Side-chain replacements in a minibinder for a DUF427 domain-containing protein

The target is a DUF427 domain-containing protein: MVKLESDSSKPKVSIEYPNITITIEFAGVVVASTSRAIKVTATGMHSEYYIPSQDIKMQFLYPMHYSIWSKDNGKVTFWTLRIRGREAEAAAWSYFNPSPACRVIKDYISFEPISVDKYSLSA

The starting binder, and first parent, is: SEEIAKRAEEFIDELQPTIEEAKKLREALKDEELMKEFEEQYKDLLEKHGITVEQLKAFVDENLRIAGKFIRRRRAR

The two are predicted to dock like this:
Amino acid sequence: MVKLESDSSKPKVSIEYPNITITIEFAGVVVASTSRAIKVTATGMHSEYYIPSQDIKMQFLYPMHYSIWSKDNGKVTFWTLRIRGREAEAAAWSYFNPSPACRVIKDYISFEPISVDKYSLSA
Amino acid sequence: SEEIAKRAEEFIDELQPTIEEAKKLREALKDEELMKEFEEQYKDLLEKHGITVEQLKAFVDENLRIAGKFIRRRRAR
């Protein structure tokens, strides 16, 4: 649940640089493989891993013209994953202009685990 | 169409609405009188981006559908 206004003193986000490898597969293709993921955890939310575009086969990601605007982190862009006739609508997202606290994830991409065929973490 | 969605996105980007504000806009655009008031208030901006209020209404509906998936999936148990 997103906290509404007035209490700006509460910690809202933690940023971690875990020593792990993330591999993401869809339609028989490894679409992302990274050891440089940034782990972001907002209070009351699941942890999310943000991957630099350099470690993603971006030719399979199609930006959507539907966005939300986060009160703290501005516009969220959604990406649809398309490979070999399969499609996962809004399977990923990125922040165009995140808050200063989250600046490190600008244009990094997070994938929805249930939208892909394989989402593996290994140390 | 994709062209219309792009123009509607550019319109909404100038407003920078929160999710709650977008929900209020969706509800307001369902009411004929509120929709006419919105159209008059934002006439110049709608013309600038080349969209109608009806196209904006459709865009907001779809935007909130996608946003709902995103918000629901991110919540901790």

All structures and binding outcomes here are computed predictions, not assay results.

If we swap in R65I, does the binder hold the target any differently?

Prediction: Yes, it holds far less well. Binder Arg65, in helix 4, forms a salt bridge with target Glu89. Isoleucine has no charge to offer, and the candidate cannot be placed reliably, suggesting that this pairing matters.

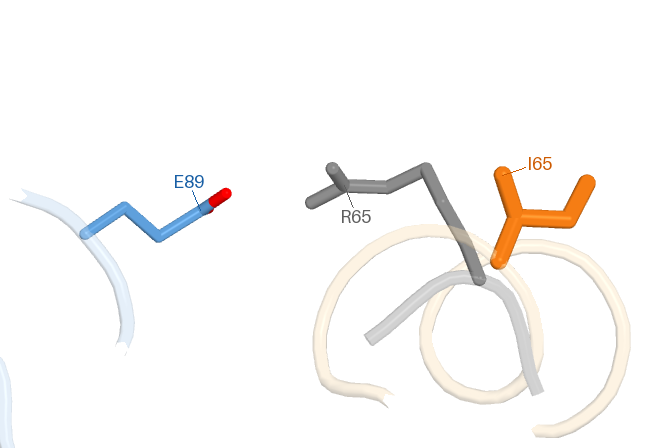
R65I overlaid on the parent's pose near target Glu89, with the old side chain gray, the new one orange and the target blue. In every panel, a dashed line is a polar contact in that particular model; the text goes by what most predictions agree on, which may be fewer bonds.

Compare R65P with the parent: which binds more tightly?

Prediction: The parent, by a wide margin. Proline also removes the charge facing target Glu89 and may additionally distort helix 4. Again, no dependable binding arrangement emerges.

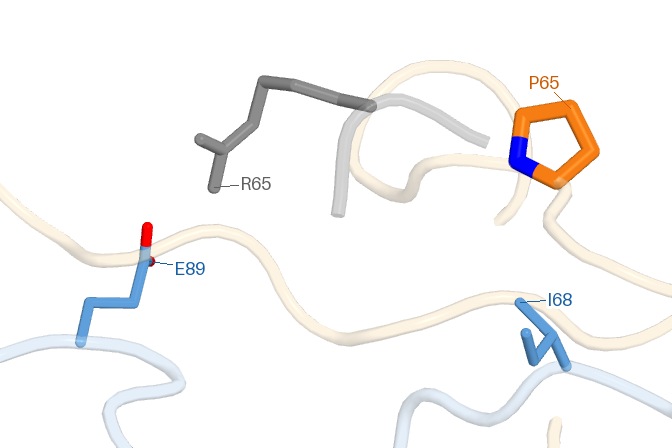
R65P overlaid on the parent's pose, with target Ile68 and Glu89.

Up, down or flat: where does binding go after D13Y?

Prediction: Down. Binder Asp13, in helix 1, touches and hydrogen-bonds to target Trp69 and pairs with target Lys75. The candidate's placement is uncertain, but bulky, neutral tyrosine probably suffers from losing that salt bridge.

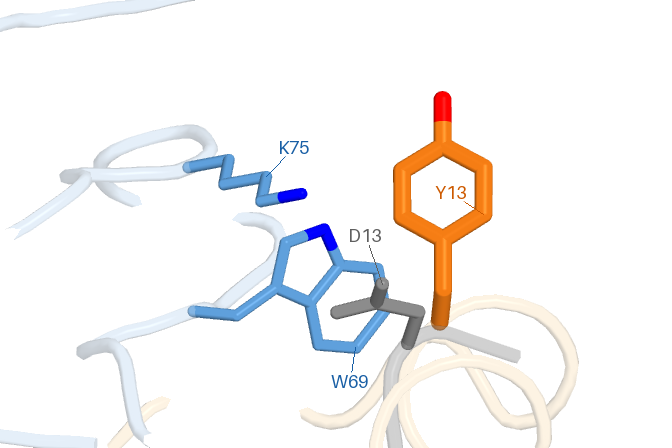
D13Y with target Trp69 and Lys75.

What is the binding outcome of F59I+F70Q?

Prediction: Greatly impaired binding. In helix 4, binder Phe59 rests against target His65 and Tyr66, while binder Phe70 sits among target Ile68, Val76, Phe78 and Trp93. Polar glutamine seems ill suited to that hydrophobic patch, but with paired replacements and no reliable pose, neither can be singled out.

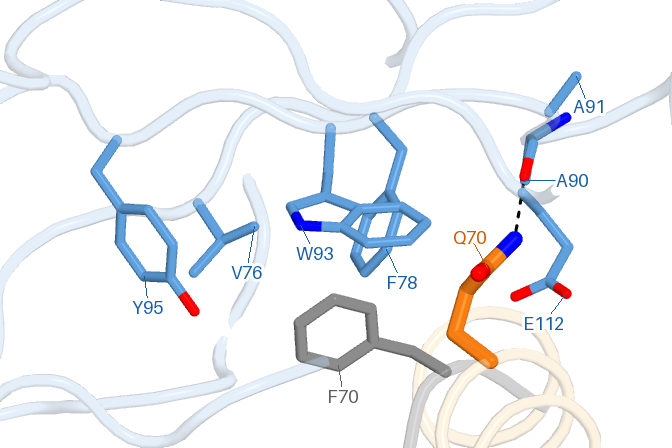
F70Q with target residues including Val76, Phe78 and Trp93.

Does swapping in E21Q+F70W change the binder's hold?

Prediction: Yes, it holds on better. Binder Trp70 keeps phenylalanine's partners and also reaches target Tyr95, while position 21, in helix 2, makes no lasting contact either way. The larger ring plausibly fills the patch better, though it is not tested alone. Binder Arg73 loses its salt bridge to target Glu112, and binder Arg74 its hydrogen bond to target Tyr95. This candidate becomes the parent.

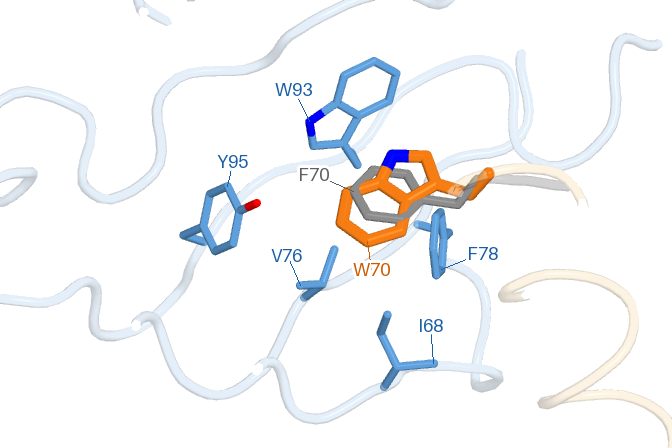
F70W with target Ile68, Val76, Phe78, Trp93 and Tyr95.

Which binds more tightly, Q16L+R73Y or the parent?

Prediction: The parent. Binder loop residue Gln16 lies against target Trp69, whereas leucine only grazes target Met1. In helix 4, binder Arg73 touches target Glu112 and Ile114; tyrosine meets target Trp93, Glu112 and Pro113. The binder shifts and sheds other contacts, including its Glu9 hydrogen bond to target His65. Either replacement could be responsible.

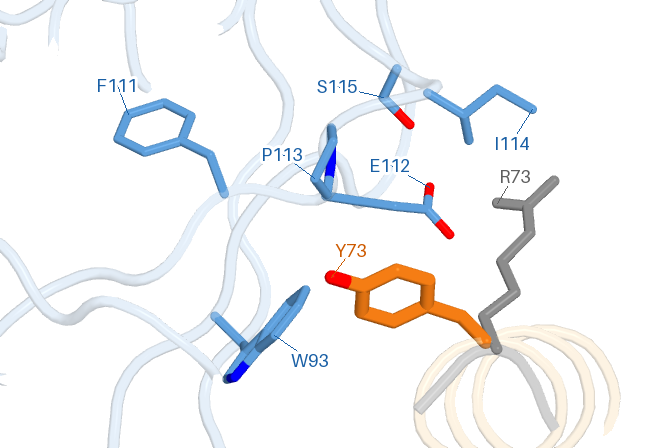
R73Y with target residues including Trp93, Glu112, Pro113 and Ile114.

Is binding up, down or flat after R74L?

Prediction: Down. Binder Arg74, at the end of helix 4, makes a salt bridge with target Glu48 and a backbone hydrogen bond with target His46. The leucine candidate has no trustworthy pose, and the missing positive charge is a likely cause.

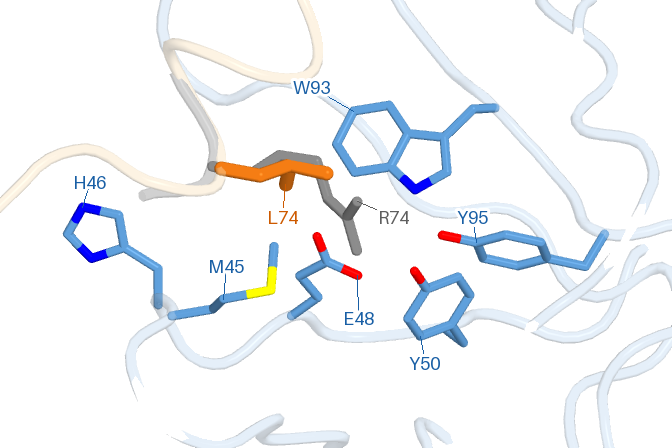
R74L with target residues including His46, Glu48 and Tyr95.

How would you characterise binding after I12S?

Prediction: Improved binding. Binder position 12, in helix 1, touches target Trp69 as either isoleucine or the smaller, polar serine. Binder Glu2 gains a hydrogen bond to target His65, while some packing on target His65, Tyr66 and Ser67 disappears. These contacts do not clearly explain the gain. Ser12 is carried forward.

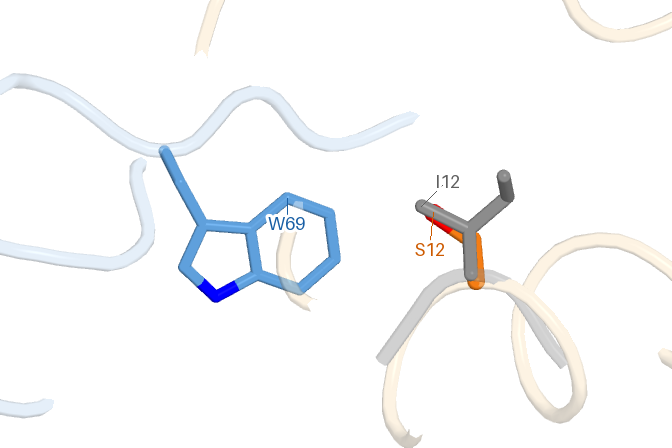
I12S with target Trp69.

With F59Y+A76V swapped in, does the binder hold on differently?

Prediction: Yes, it holds on better. Binder Tyr59 stays against target Tyr66 and, now bearing a hydroxyl, hydrogen-bonds to the backbone of target His65 and Ser67. In the binder's tail, Val76 keeps alanine's backbone bond to target Gly44 and extends its packing from target Met45 to Gly44 and His46. Either addition may help, and both replacements join the parent.

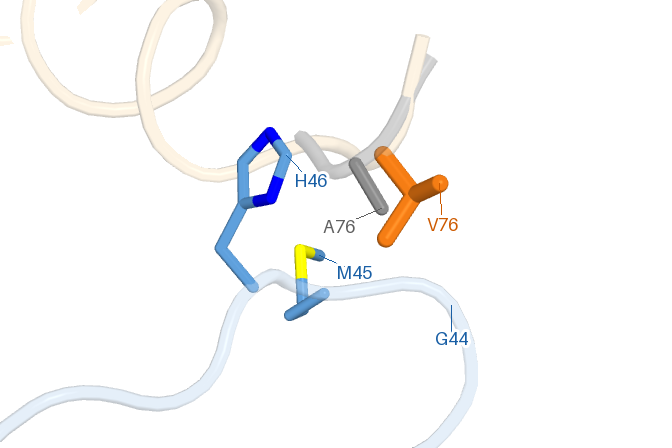
A76V with target Gly44, Met45 and His46.

Compare A22L+N63L with the parent: which binds more tightly?

Prediction: The candidate. Binder Asn63, in helix 4, touches target Tyr66 and hydrogen-bonds to the backbone of target Ser67. Leucine trades that bond for packing across target Tyr66, Ser67 and Ile68. In helix 2, binder Leu22 just brushes target Ile68, where alanine has no steady contact, and binder Pro17 gains a backbone bond to target Trp69. Better nonpolar coverage may explain the pair's advantage. Both replacements are kept.

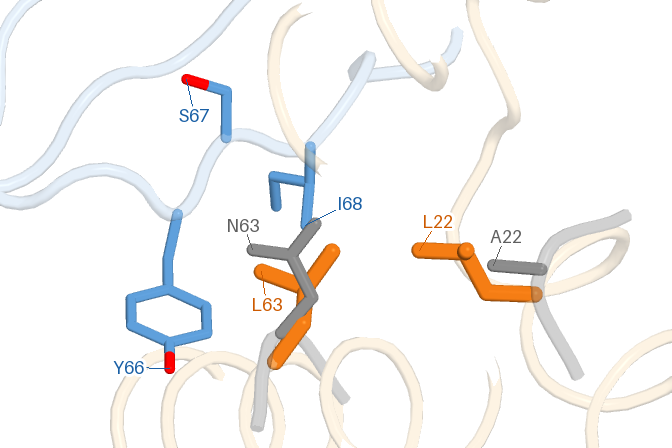
A22L+N63L with target Tyr66, Ser67 and Ile68.

Up, down or flat: how does binding move with E9Q+R77N?

Prediction: Flat. Binder Glu9, in helix 1, hydrogen-bonds to target His65 and Ser67; glutamine keeps the serine bond and still touches the histidine. Terminal binder residue 77 has no steady partner in either form. Gains and losses elsewhere may balance out, and the parent stays.

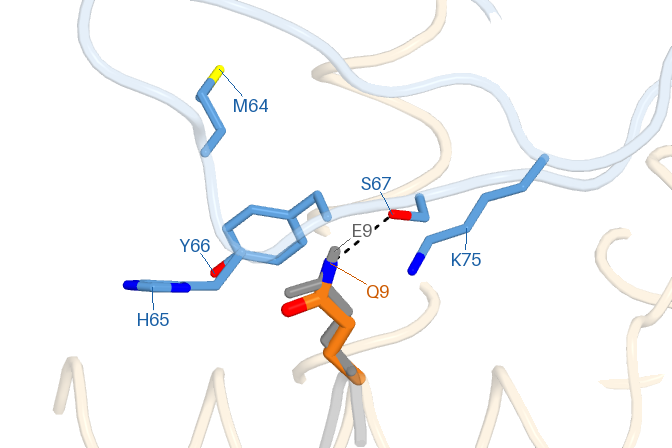
E9Q with target residues including His65 and Ser67.

What does E20D+K24Q do to binding?

Prediction: Binding is essentially unchanged. Neither of these helix 2 positions engages the target consistently, before or after, which probably explains the tolerance. Neither replacement is kept.

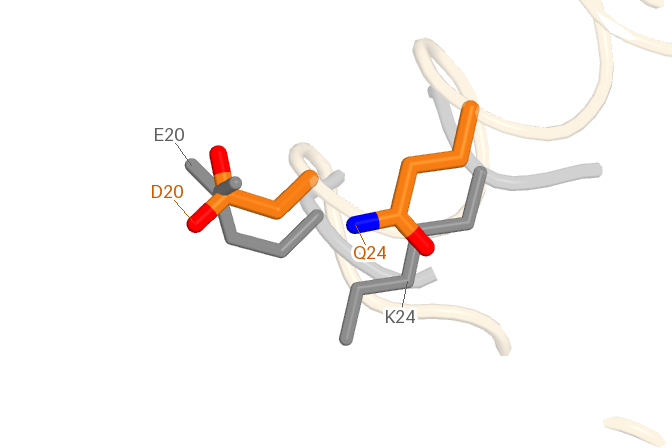
E20D+K24Q, with no target residue near enough to draw.

If we swap in E20D+R75M, does the hold change?

Prediction: Not really. Binder Asp20 now forms a salt bridge with target Lys71, without evident net benefit. In the tail, binder Met75 preserves arginine's packing on target Met45 and its backbone bond to target His46, so charge seems dispensable there. The parent is retained.

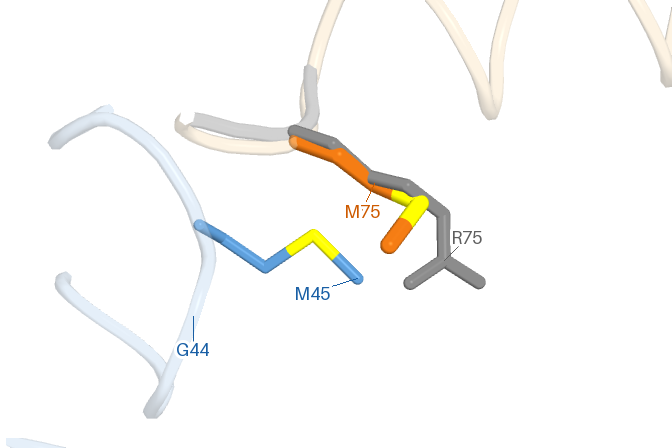
R75M with target Gly44 and Met45.

Between D13I+Q16Y and the parent, which binds more tightly?

Prediction: The parent. Binder Ile13 leans on target Trp69 but gives up the salt bridge to target Lys75. Binder Tyr16 touches the same tryptophan, as glutamine does. Contacts also change along helix 4, so the cause is not isolated, but losing aspartate's charge would fit both this result and D13Y.

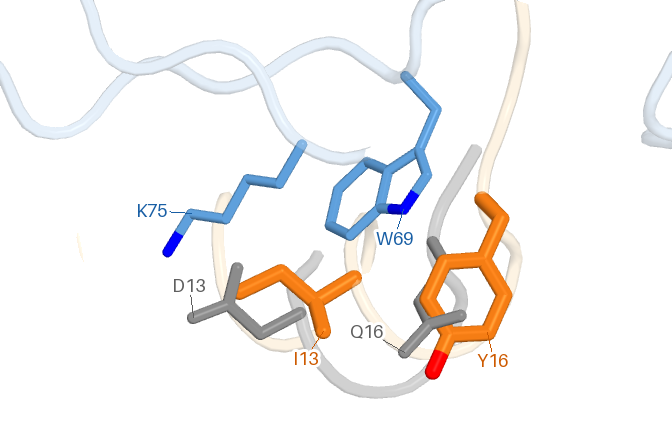
D13I+Q16Y with target Trp69 and Lys75.

Does binding go up, go down or stay flat after E9D+L22G?

Prediction: Down. The shorter binder Asp9 still bonds to target Ser67 but loses the hydrogen bond to target His65. Binder Gly22 gives up leucine's light touch on target Ile68 and may loosen helix 2. Among other changes, binder Ala67 also leaves that isoleucine. Either replacement could account for the decline.

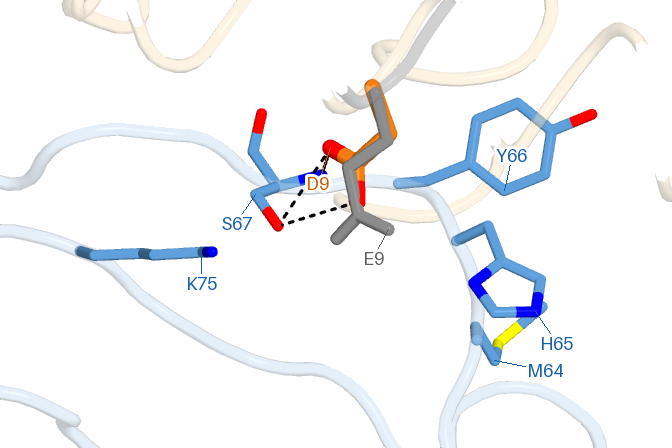
E9D with target residues including His65, Tyr66 and Ser67.

How would you describe the binding outcome of E9V+R73E?

Prediction: Severely impaired binding. Binder Val9 touches target His65 but cannot make glutamate's side-chain hydrogen bonds. Binder Glu73 loses arginine's packing on target Glu112 and Ile114 and puts one negative charge beside another. Lost bonds and repulsion may both contribute.

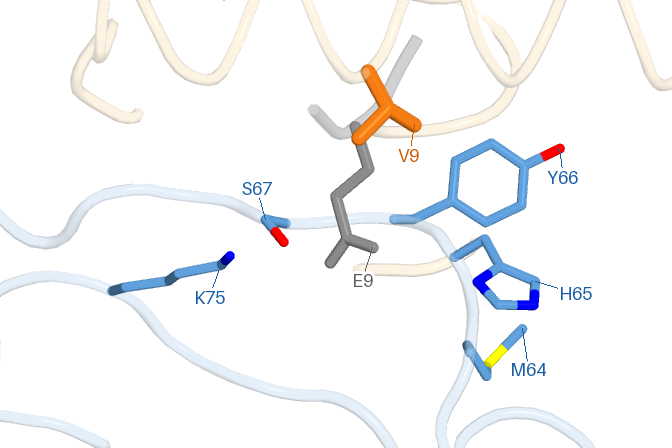
E9V with target residues including His65 and Ser67.

Does the binder hold on any differently with I19R+R75K?

Prediction: No, about the same. Binder Ile19, in helix 2, rests on target Ile68, while arginine merely skims target Trp69; the contacts do not show why this costs so little. Binder Lys75 retains arginine's contacts with target Met45 and His46. The parent stands.

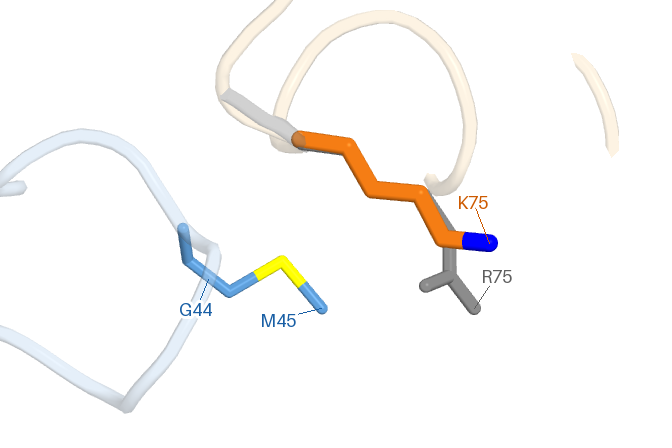
R75K with target Gly44 and Met45.

The best design overall carries I12S+E21Q+A22L+F59Y+N63L+F70W+A76V and is predicted to bind far better than the starting binder: SEEIAKRAEEFSDELQPTIEQLKKLREALKDEELMKEFEEQYKDLLEKHGITVEQLKAYVDELLRIAGKWIRRRRVR

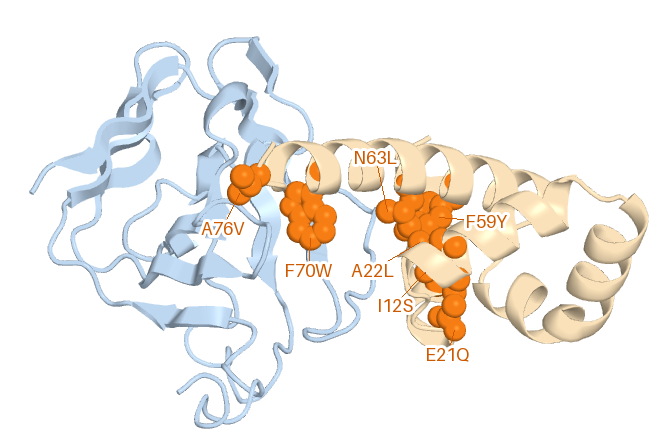
The final complex, with the target pale blue, the binder pale orange and side chains that differ from the start as orange spheres.

The predictions favor a binder whose helix 4 covers the target's hydrophobic surface around Tyr66, Ile68, Phe78 and Trp93. That means a large aromatic at binder position 70, leucine at 63 alongside the untested Ile66 and Ala67, and tyrosine at 59 to bond with the target backbone. Valine suits tail position 76, and leucine position 22. Each of these replacements arrives with a partner, so its individual benefit is inferred; serine at 12 is favored on its own, for unclear reasons.

Around this core, the predictions favor complementary charges: binder Arg65 with target Glu89, binder Arg74 with target Glu48, and binder Asp13 with target Lys75. They also favor glutamate or glutamine at binder position 9 and arginine at 73, while binder positions 19, 20, 24, 75 and 77 tolerate the replacements tried. They argue against removing those salt bridges and, less directly, against a polar side chain at binder position 70, an acid at 73 or glycine at 22.